The target is a phage associated protein from Betaproteobacteria.

Target sequence: MHYFSIHDQSGRHIGFFILLADDESEARLQSGRFAVKLEDGTGNHVLSPFGQTEIPQYWRVVKDRIELFFDEAPVGTLRNEYLTVSGQTFVLNDLIGNM

Starting binder sequence: MSREERRRYELRRFLRAQKKIAIKILRRLIKILKSKKHVNEELLKAIEDLLEEVEEVPDDEEDEDIGYYYMREIYRLKELVKKQ

This is the structural model for those sequences.
């Protein structure tokens, strides 16, 4: 499991991004579920649906990036620290790795 | 399994994983603070108190607001540790 804080382009903390691996025993994570939790009053509409849908949210590794899905529909990517959704880019800070 | 039963199962799975990682982060923050030449005792106590609180969360917890509360507190405390 990986815990990230989400920051917008101005550096404002707007929420949390969580990756939960299907198989945590693997040395290399390949797929799993994800969740987004936004701080109240951030008003970020591109990320709001991720916390409000009953549609399964999952991720899988494709080459050098993580692809994000609502069920079968691609909705965004994570590459390095950059989360891209609907043409908008956010920065993720790993809560463990920045210690 | 019904749709509602599946939803509750996924919430428990997420919260159990959140609890595990929250404990790991808080223990690391304690270790970092204790390694300092001058230990901020108030901050150390706050982190130790949160760790105790998280450790008391049931493994079958389903309330996602509890998970979110600990995420926010951990983020705040980590930022304070970075300033030490």
């Amino acid at each position: 499991m990986h815990y990230f804080s989400i920051h917008d382009q101005s550096g404002r903390h707007i929420g949390f991004f969580i990756l939960l691996a299907d198989d945590e025993s693997e040395a290399r994570l390949q797929s799993g579920r994800f969740a987004v939790k936004l701080e109240d009053g951030t008003g970020n509409h591109v990320l709001s649906p991720f916390g409000q849908t009953e549609i399964p949210q999952y991720w899988r590794v494709v080459k050098d990036r993580i692809e994000l899905f609502f069920d079968e529909a691609p909705v965004g990517t994570l590459r390095n620290e950059y989360l891209t959704v609907s043409g908008q880019t956010f920065v993720l800070n790993d809560l463990i790795g920045n210690m | 399994m019904s749709r509602e039963e599946r939803r509750r199962y996924e919430l428990r799975r997420f919260l159990r994983a959140q609890k595990k990682i929250a404990i790991k982060i808080l223990r690391r923050l304690i270790k970092i603070l204790k390694s300092k030449k001058h230990v901020n005792e108030e901050l150390l106590k706050a982190i130790e108190d949160l760790l105790e609180e998280v450790e008391e969360v049931p493994d079958d917890e389903e309330d996602e607001d509890i998970g979110y509360y600990y995420m926010r507190e951990i983020y705040r405390l980590k930022e304070l540790v970075k300033k030490q």

Every structure and every effect on binding described here is a computed prediction, not a measurement.

The first variant changes the starting binder's arginine 13 to histidine, arginine 72 to proline and lysine 78 to glutamate. Arg13, in helix 1, touches target Leu20 and Ala21. In helix 3, Arg72 lies against target Phe16 and Glu39, and Lys78 hydrogen-bonds to the target backbone at Asp94 and Leu95. For predicted binding, the combination is very harmful. The binder cannot be placed reliably. Proline may disrupt helix 3, and glutamate cannot donate lysine's hydrogen bonds.

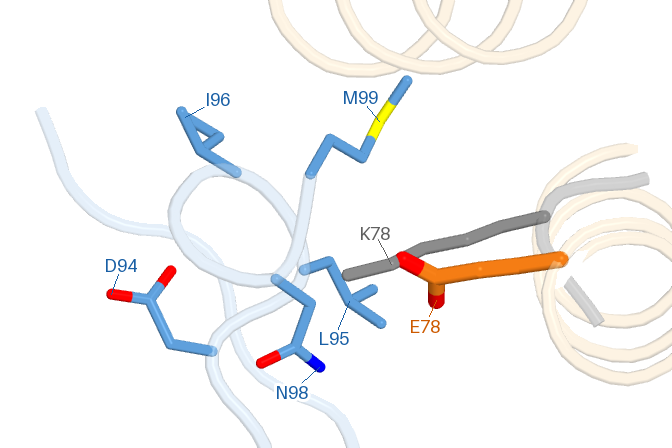
Lysine 78 to glutamate near target Asp94, Leu95 and Met99, with the old side chain gray, the new one orange and target residues blue. Here and below, any dashes link polar atoms that lie close in one sampled model; the text goes by what most predictions agree on, which may be fewer bonds.

The next variant changes phenylalanine 14 to leucine and arginine 72 to asparagine. Phe14, in helix 1, covers target Ile18, Leu20 and Arg33 through Ala35, while Arg72 meets target Phe16 and Glu39. Versus the running best, still the starting design, this is predicted to be the weaker binder. Its placement is uncertain, so contacts cannot explain why.

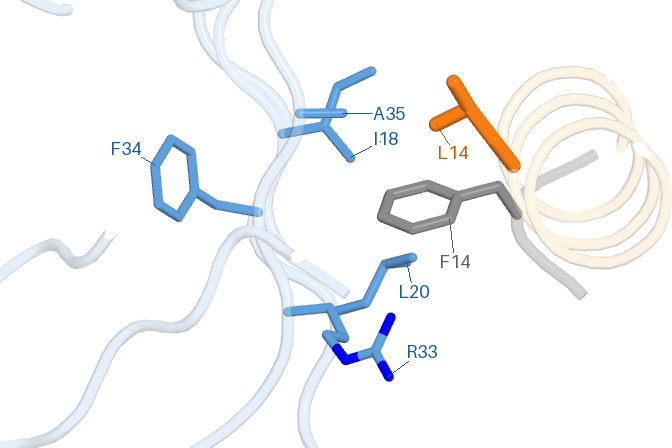
Phenylalanine 14 to leucine, with target Ile18, Leu20, Arg33, Phe34 and Ala35.

Phenylalanine 14 to leucine now comes with glutamate 10 to tyrosine and glutamate 64 to glutamine. Glu10 grazes target Arg33, and Glu64 has no lasting contact. If you make these substitutions, predicted binding stays about level. Tyr10 rests against target Arg33, Gln64 stays free, and Leu14 retains target Ile18, Leu20 and Ala35, suggesting that this hydrophobic patch does not require an aromatic ring.

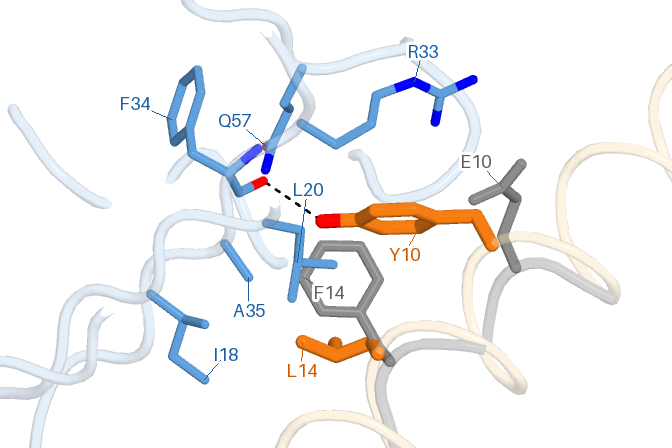
Phenylalanine 14 to leucine and glutamate 10 to tyrosine, with target Ile18, Leu20, Arg33 and Ala35.

Another variant combines phenylalanine 14 to leucine, isoleucine 21 to leucine and tyrosine 68 to histidine. Ile21 sits among target Met1, Tyr3 and Ile96. Tyr68 contacts target Phe16 and Lys37 and hydrogen-bonds to Leu38 and Glu39. In terms of modelled binding, the trio makes the binder far superior to the running best, and it is carried forward. Leu14 touches target Met1 and Leu20, Leu21 keeps the same partners, and binder Ile25 gains target Leu95. His68 keeps target Phe16 and Lys37 without the hydrogen bonds. The helices may seat better, but the contacts do not explain so large a gain or single out a substitution.

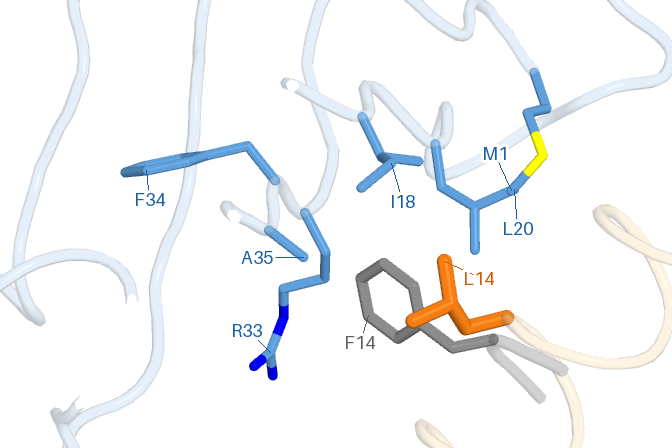
Phenylalanine 14 to leucine, with target Met1, Ile18, Leu20 and Ala35.

On this new background come glutamine 18 to asparagine, arginine 72 to histidine and tyrosine 75 to leucine. Gln18 touches target Met1 and Tyr3, Arg72 now forms a salt bridge with target Glu39, and Tyr75 spans target Ser5, His13 and Phe16. The binder bearing these changes is predicted to underperform the running best badly. No dependable complex emerges, perhaps because leucine cannot cover the surface that tyrosine's ring does.

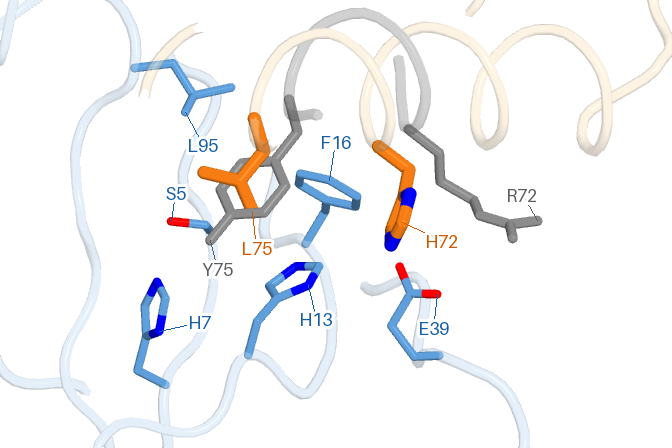
Tyrosine 75 to leucine and arginine 72 to histidine, with target Ser5, His13, Phe16 and Glu39.

Helix 3 next receives histidine 68 to glutamate, arginine 72 to glutamine and lysine 78 to aspartate. The old residues meet target Phe16 and Lys37, Glu39, and Leu95 and Met99, respectively. For computed binding, this set is severely harmful. The binder finds no clear position. The added negative charge may be unwelcome near target Glu39 and Asp94.

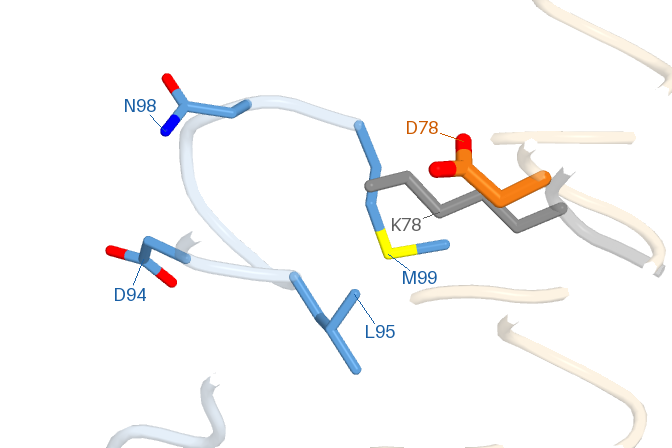
Lysine 78 to aspartate, with target Asp94, Leu95, Asn98 and Met99.

The following variant has glutamate 10 to glutamine, lysine 24 to valine and arginine 72 to methionine. Glu10 and Lys24 brush target Arg33 and Ile96, respectively, and Arg72 pairs with target Glu39. Versus the running best, it is predicted to be a much weaker binder. Gln10 still skims target Arg33, Val24 loses contact, and binder Arg13 leaves target Leu20. Met72 lies against target His13, Phe16 and Glu39, plausibly depriving that carboxylate of a polar partner.

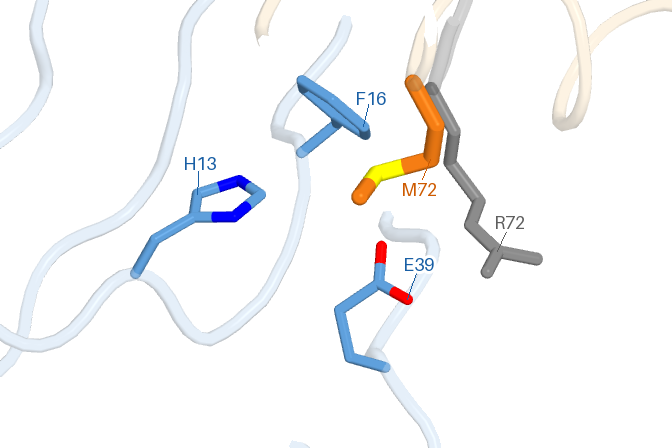
Arginine 72 to methionine, with target His13, Phe16 and Glu39.

Next are lysine 24 to methionine, isoleucine 25 to phenylalanine and methionine 71 to isoleucine. Lys24 grazes target Ile96, Ile25 nestles among target Leu95, Ile96 and Met99, and Met71 touches target Tyr3. If you make these substitutions, predicted binding drops sharply. The new contacts are uncertain, but a bulky ring at 25 or a branched side chain at 71 may fit poorly.

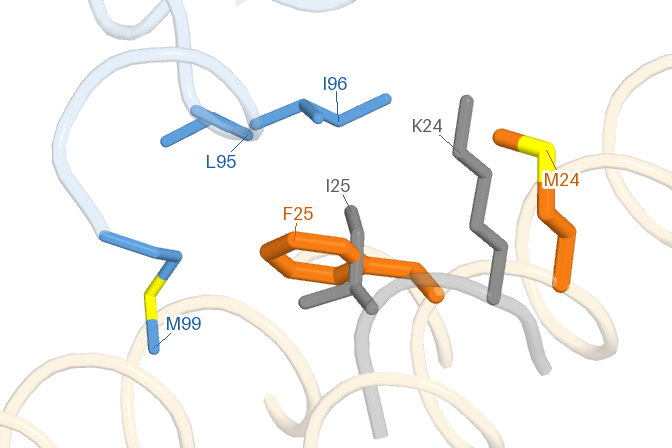
Isoleucine 25 to phenylalanine and lysine 24 to methionine, with target Leu95, Ile96 and Met99.

Arginine 13 to tryptophan is paired with arginine 72 to aspartate. Arg13 touches target Leu20 and hydrogen-bonds to the Ala21 backbone, while Arg72 bridges to target Glu39. In terms of expected binding, the pair makes the binder far inferior to the running best. No trustworthy arrangement results. Repulsion between Asp72 and target Glu39 is one possible cause, and tryptophan's bulk is another.

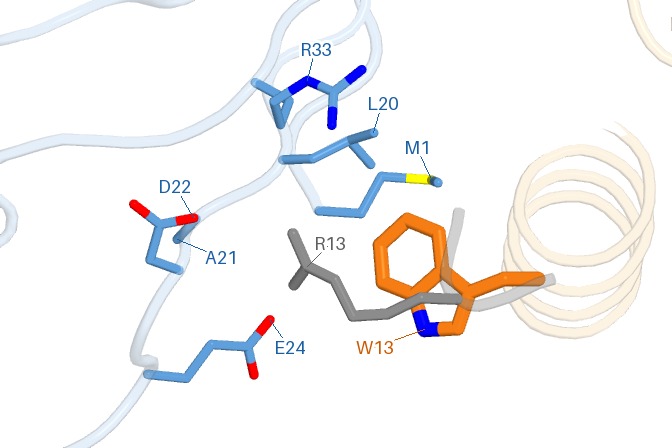
Arginine 13 to tryptophan, with target Leu20, Ala21 and Glu24.

Glutamine 18 to glutamate comes with arginine 72 to asparagine. Gln18 lies against target Met1 and Tyr3, and Arg72 pairs with target Glu39. The binder bearing both is predicted to outperform the running best, and replaces it. Glu18 hydrogen-bonds to target Tyr3 and forms a salt bridge with Lys37. Asn72 and His68 hydrogen-bond to target Glu39, and Asn72 and Met71 touch target Phe16. The new charge pair may drive the gain, although neither substitution is tested alone.

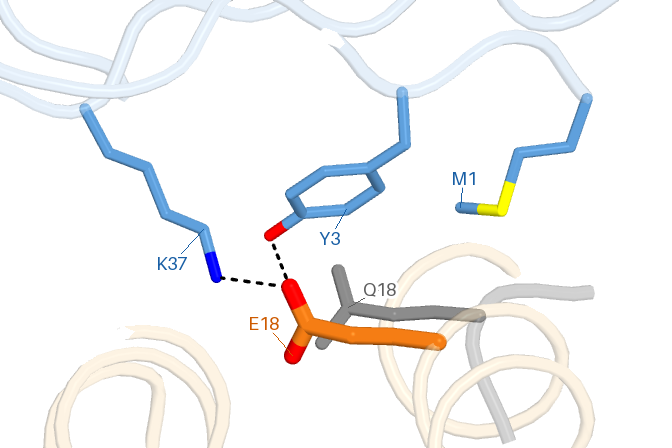
Glutamine 18 to glutamate, with target Met1, Tyr3 and Lys37.

From there, histidine 68 to glutamate and asparagine 72 to methionine replace residues that both touch target Phe16 and hydrogen-bond to Glu39. For predicted binding, this is harmful. Glu68 only skims target Lys37 and Leu38, while Met72 rests on target His13, Phe16 and Glu39. Neither side chain can donate a hydrogen bond to that glutamate, which likely accounts for the decline.

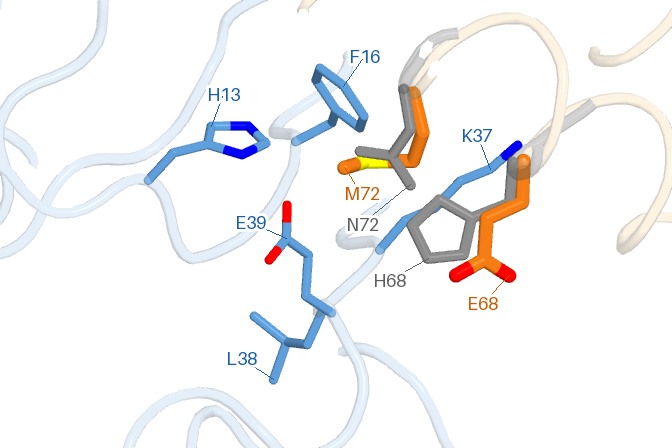
Asparagine 72 to methionine and histidine 68 to glutamate, with target Phe16, Lys37 and Glu39.

Helix 1 then takes glutamate 10 to leucine, leucine 11 to phenylalanine and leucine 21 to phenylalanine. Glu10 now has a salt bridge with target Arg33, Leu11 is off the interface, and Leu21 touches target Tyr3 and Ile96. Versus the running best, this variant is expected to be about as good a binder. Leu10 leans on target Arg33, Phe11 stays free, and Phe21 adds target Met1 and Leu95. Either extra packing offsets the lost bridge, or perhaps neither matters much.

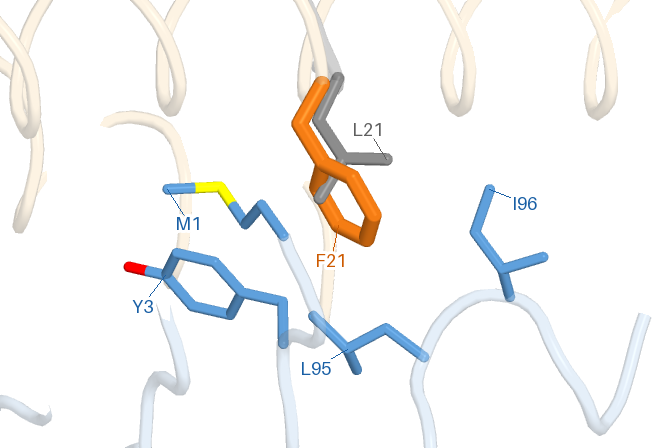
Leucine 21 to phenylalanine, with target Met1, Tyr3, Leu95 and Ile96.

Another variant changes glutamate 64 to isoleucine and lysine 78 to tryptophan. Glu64 brushes target Lys37, and Lys78 lies along target Met99. If you make both substitutions, modelled binding goes down. Ile64 contacts target Lys37 and Trp78 covers target Leu95 and Met99, but binder Ile25 loses target Leu95, and His68 loses its hydrogen bond to target Glu39. The new packing may come at the expense of the existing fit.

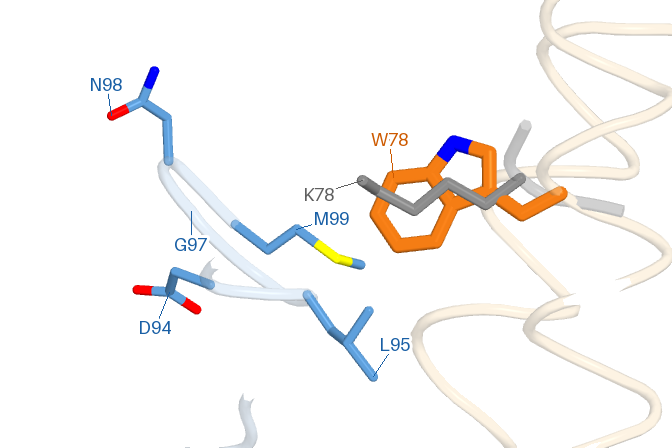
Lysine 78 to tryptophan, with target Asp94, Leu95 and Met99.

Leucine 15 to glycine and tyrosine 70 to phenylalanine alter binder residues with no persistent target contact. In terms of predicted binding, they leave the binder on par with the running best. Neither new residue engages the target, which probably explains the tolerance. Elsewhere, target Arg33 loses its bridge to binder Glu10 and sits near the like charge of binder Arg6, while binder Glu64 gains a backbone hydrogen bond with target Lys37.

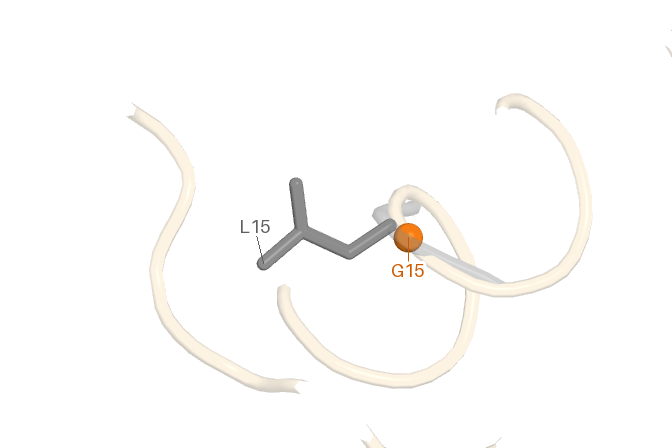
Leucine 15 to glycine, with no target residue near enough to draw.

Arginine 13 to lysine accompanies leucine 14 to phenylalanine. Arg13 hydrogen-bonds to the backbone of target Ala21, and Leu14 touches target Leu20. The binder bearing these changes is predicted to perform like the running best. Phe14 spreads over target Met1, Ile18, Leu20, Lys37 and Phe50, but Lys13 disengages and binder Glu10 loses its salt bridge. The gains and losses may cancel.

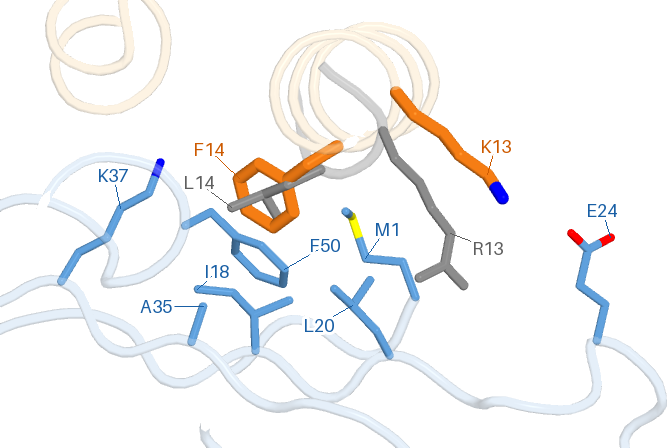
Leucine 14 to phenylalanine and arginine 13 to lysine, with target Met1, Ile18, Leu20, Lys37 and Phe50.

Leucine 14 to valine and leucine 29 to arginine change helix 1 residues that touch target Leu20 and Met99, respectively. For computed binding, the pair is harmful. Both keep their partners, but binder Ile25 loses target Leu95, even as binder Ile74 gains it and Lys78 hydrogen-bonds to target Asp94. Valine is shorter and less suited to a helix, and arginine may be a poor match for methionine's nonpolar surface.

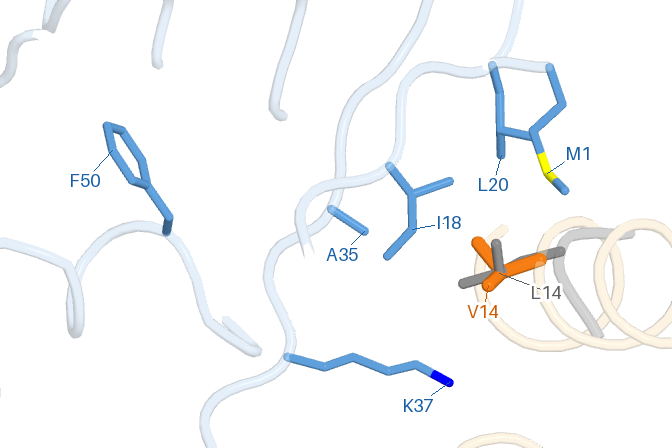
Leucine 14 to valine, with target Met1, Ile18, Leu20 and Ala35.

The best design overall carries phenylalanine 14 to leucine, glutamine 18 to glutamate, isoleucine 21 to leucine, tyrosine 68 to histidine and arginine 72 to asparagine. It is predicted to bind far better than the start, with a confidently modelled interface.

Final binder sequence: MSREERRRYELRRLLRAEKKLAIKILRRLIKILKSKKHVNEELLKAIEDLLEEVEEVPDDEEDEDIGHYYMNEIYRLKELVKKQ

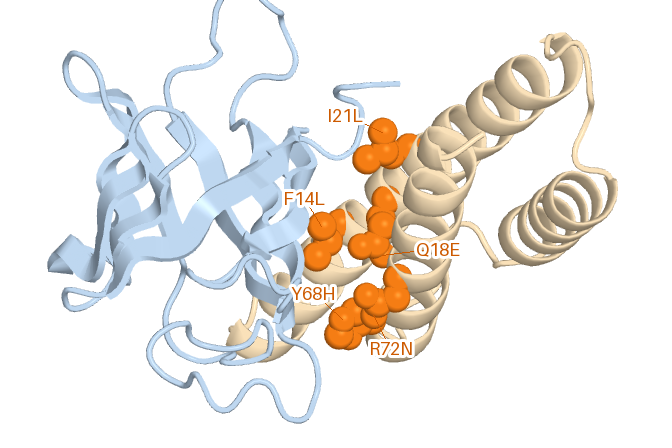
The final complex, with the target pale blue, the binder pale orange and side chains that differ from the start as orange spheres.

The predictions favor a binder that combines hydrophobic packing with polar partners for target Lys37 and Glu39. On helix 1, leucine or phenylalanine suits position 14, against target Leu20, and position 21, against target Tyr3 and Ile96. Aliphatic Ile25 and Leu29 cover the target's tail around Met99, and Glu18 engages target Tyr3 and Lys37. On helix 3, the favored pattern has hydrogen-bond donors at 68 and 72 facing target Glu39, Met71 and aromatic Tyr75 around target Phe16, and Lys78 beside target Met99. Binder positions 10, 11, 15 and 70 appear tolerant.

Because substitutions come in groups, the warnings are inferences. The predictions disfavor acidic residues at 68, 72 or 78, methionine or proline at 72, bulky rings at 13, 25 or 78, and loss of the ring at 75. Added contacts alone do not ensure better predicted binding.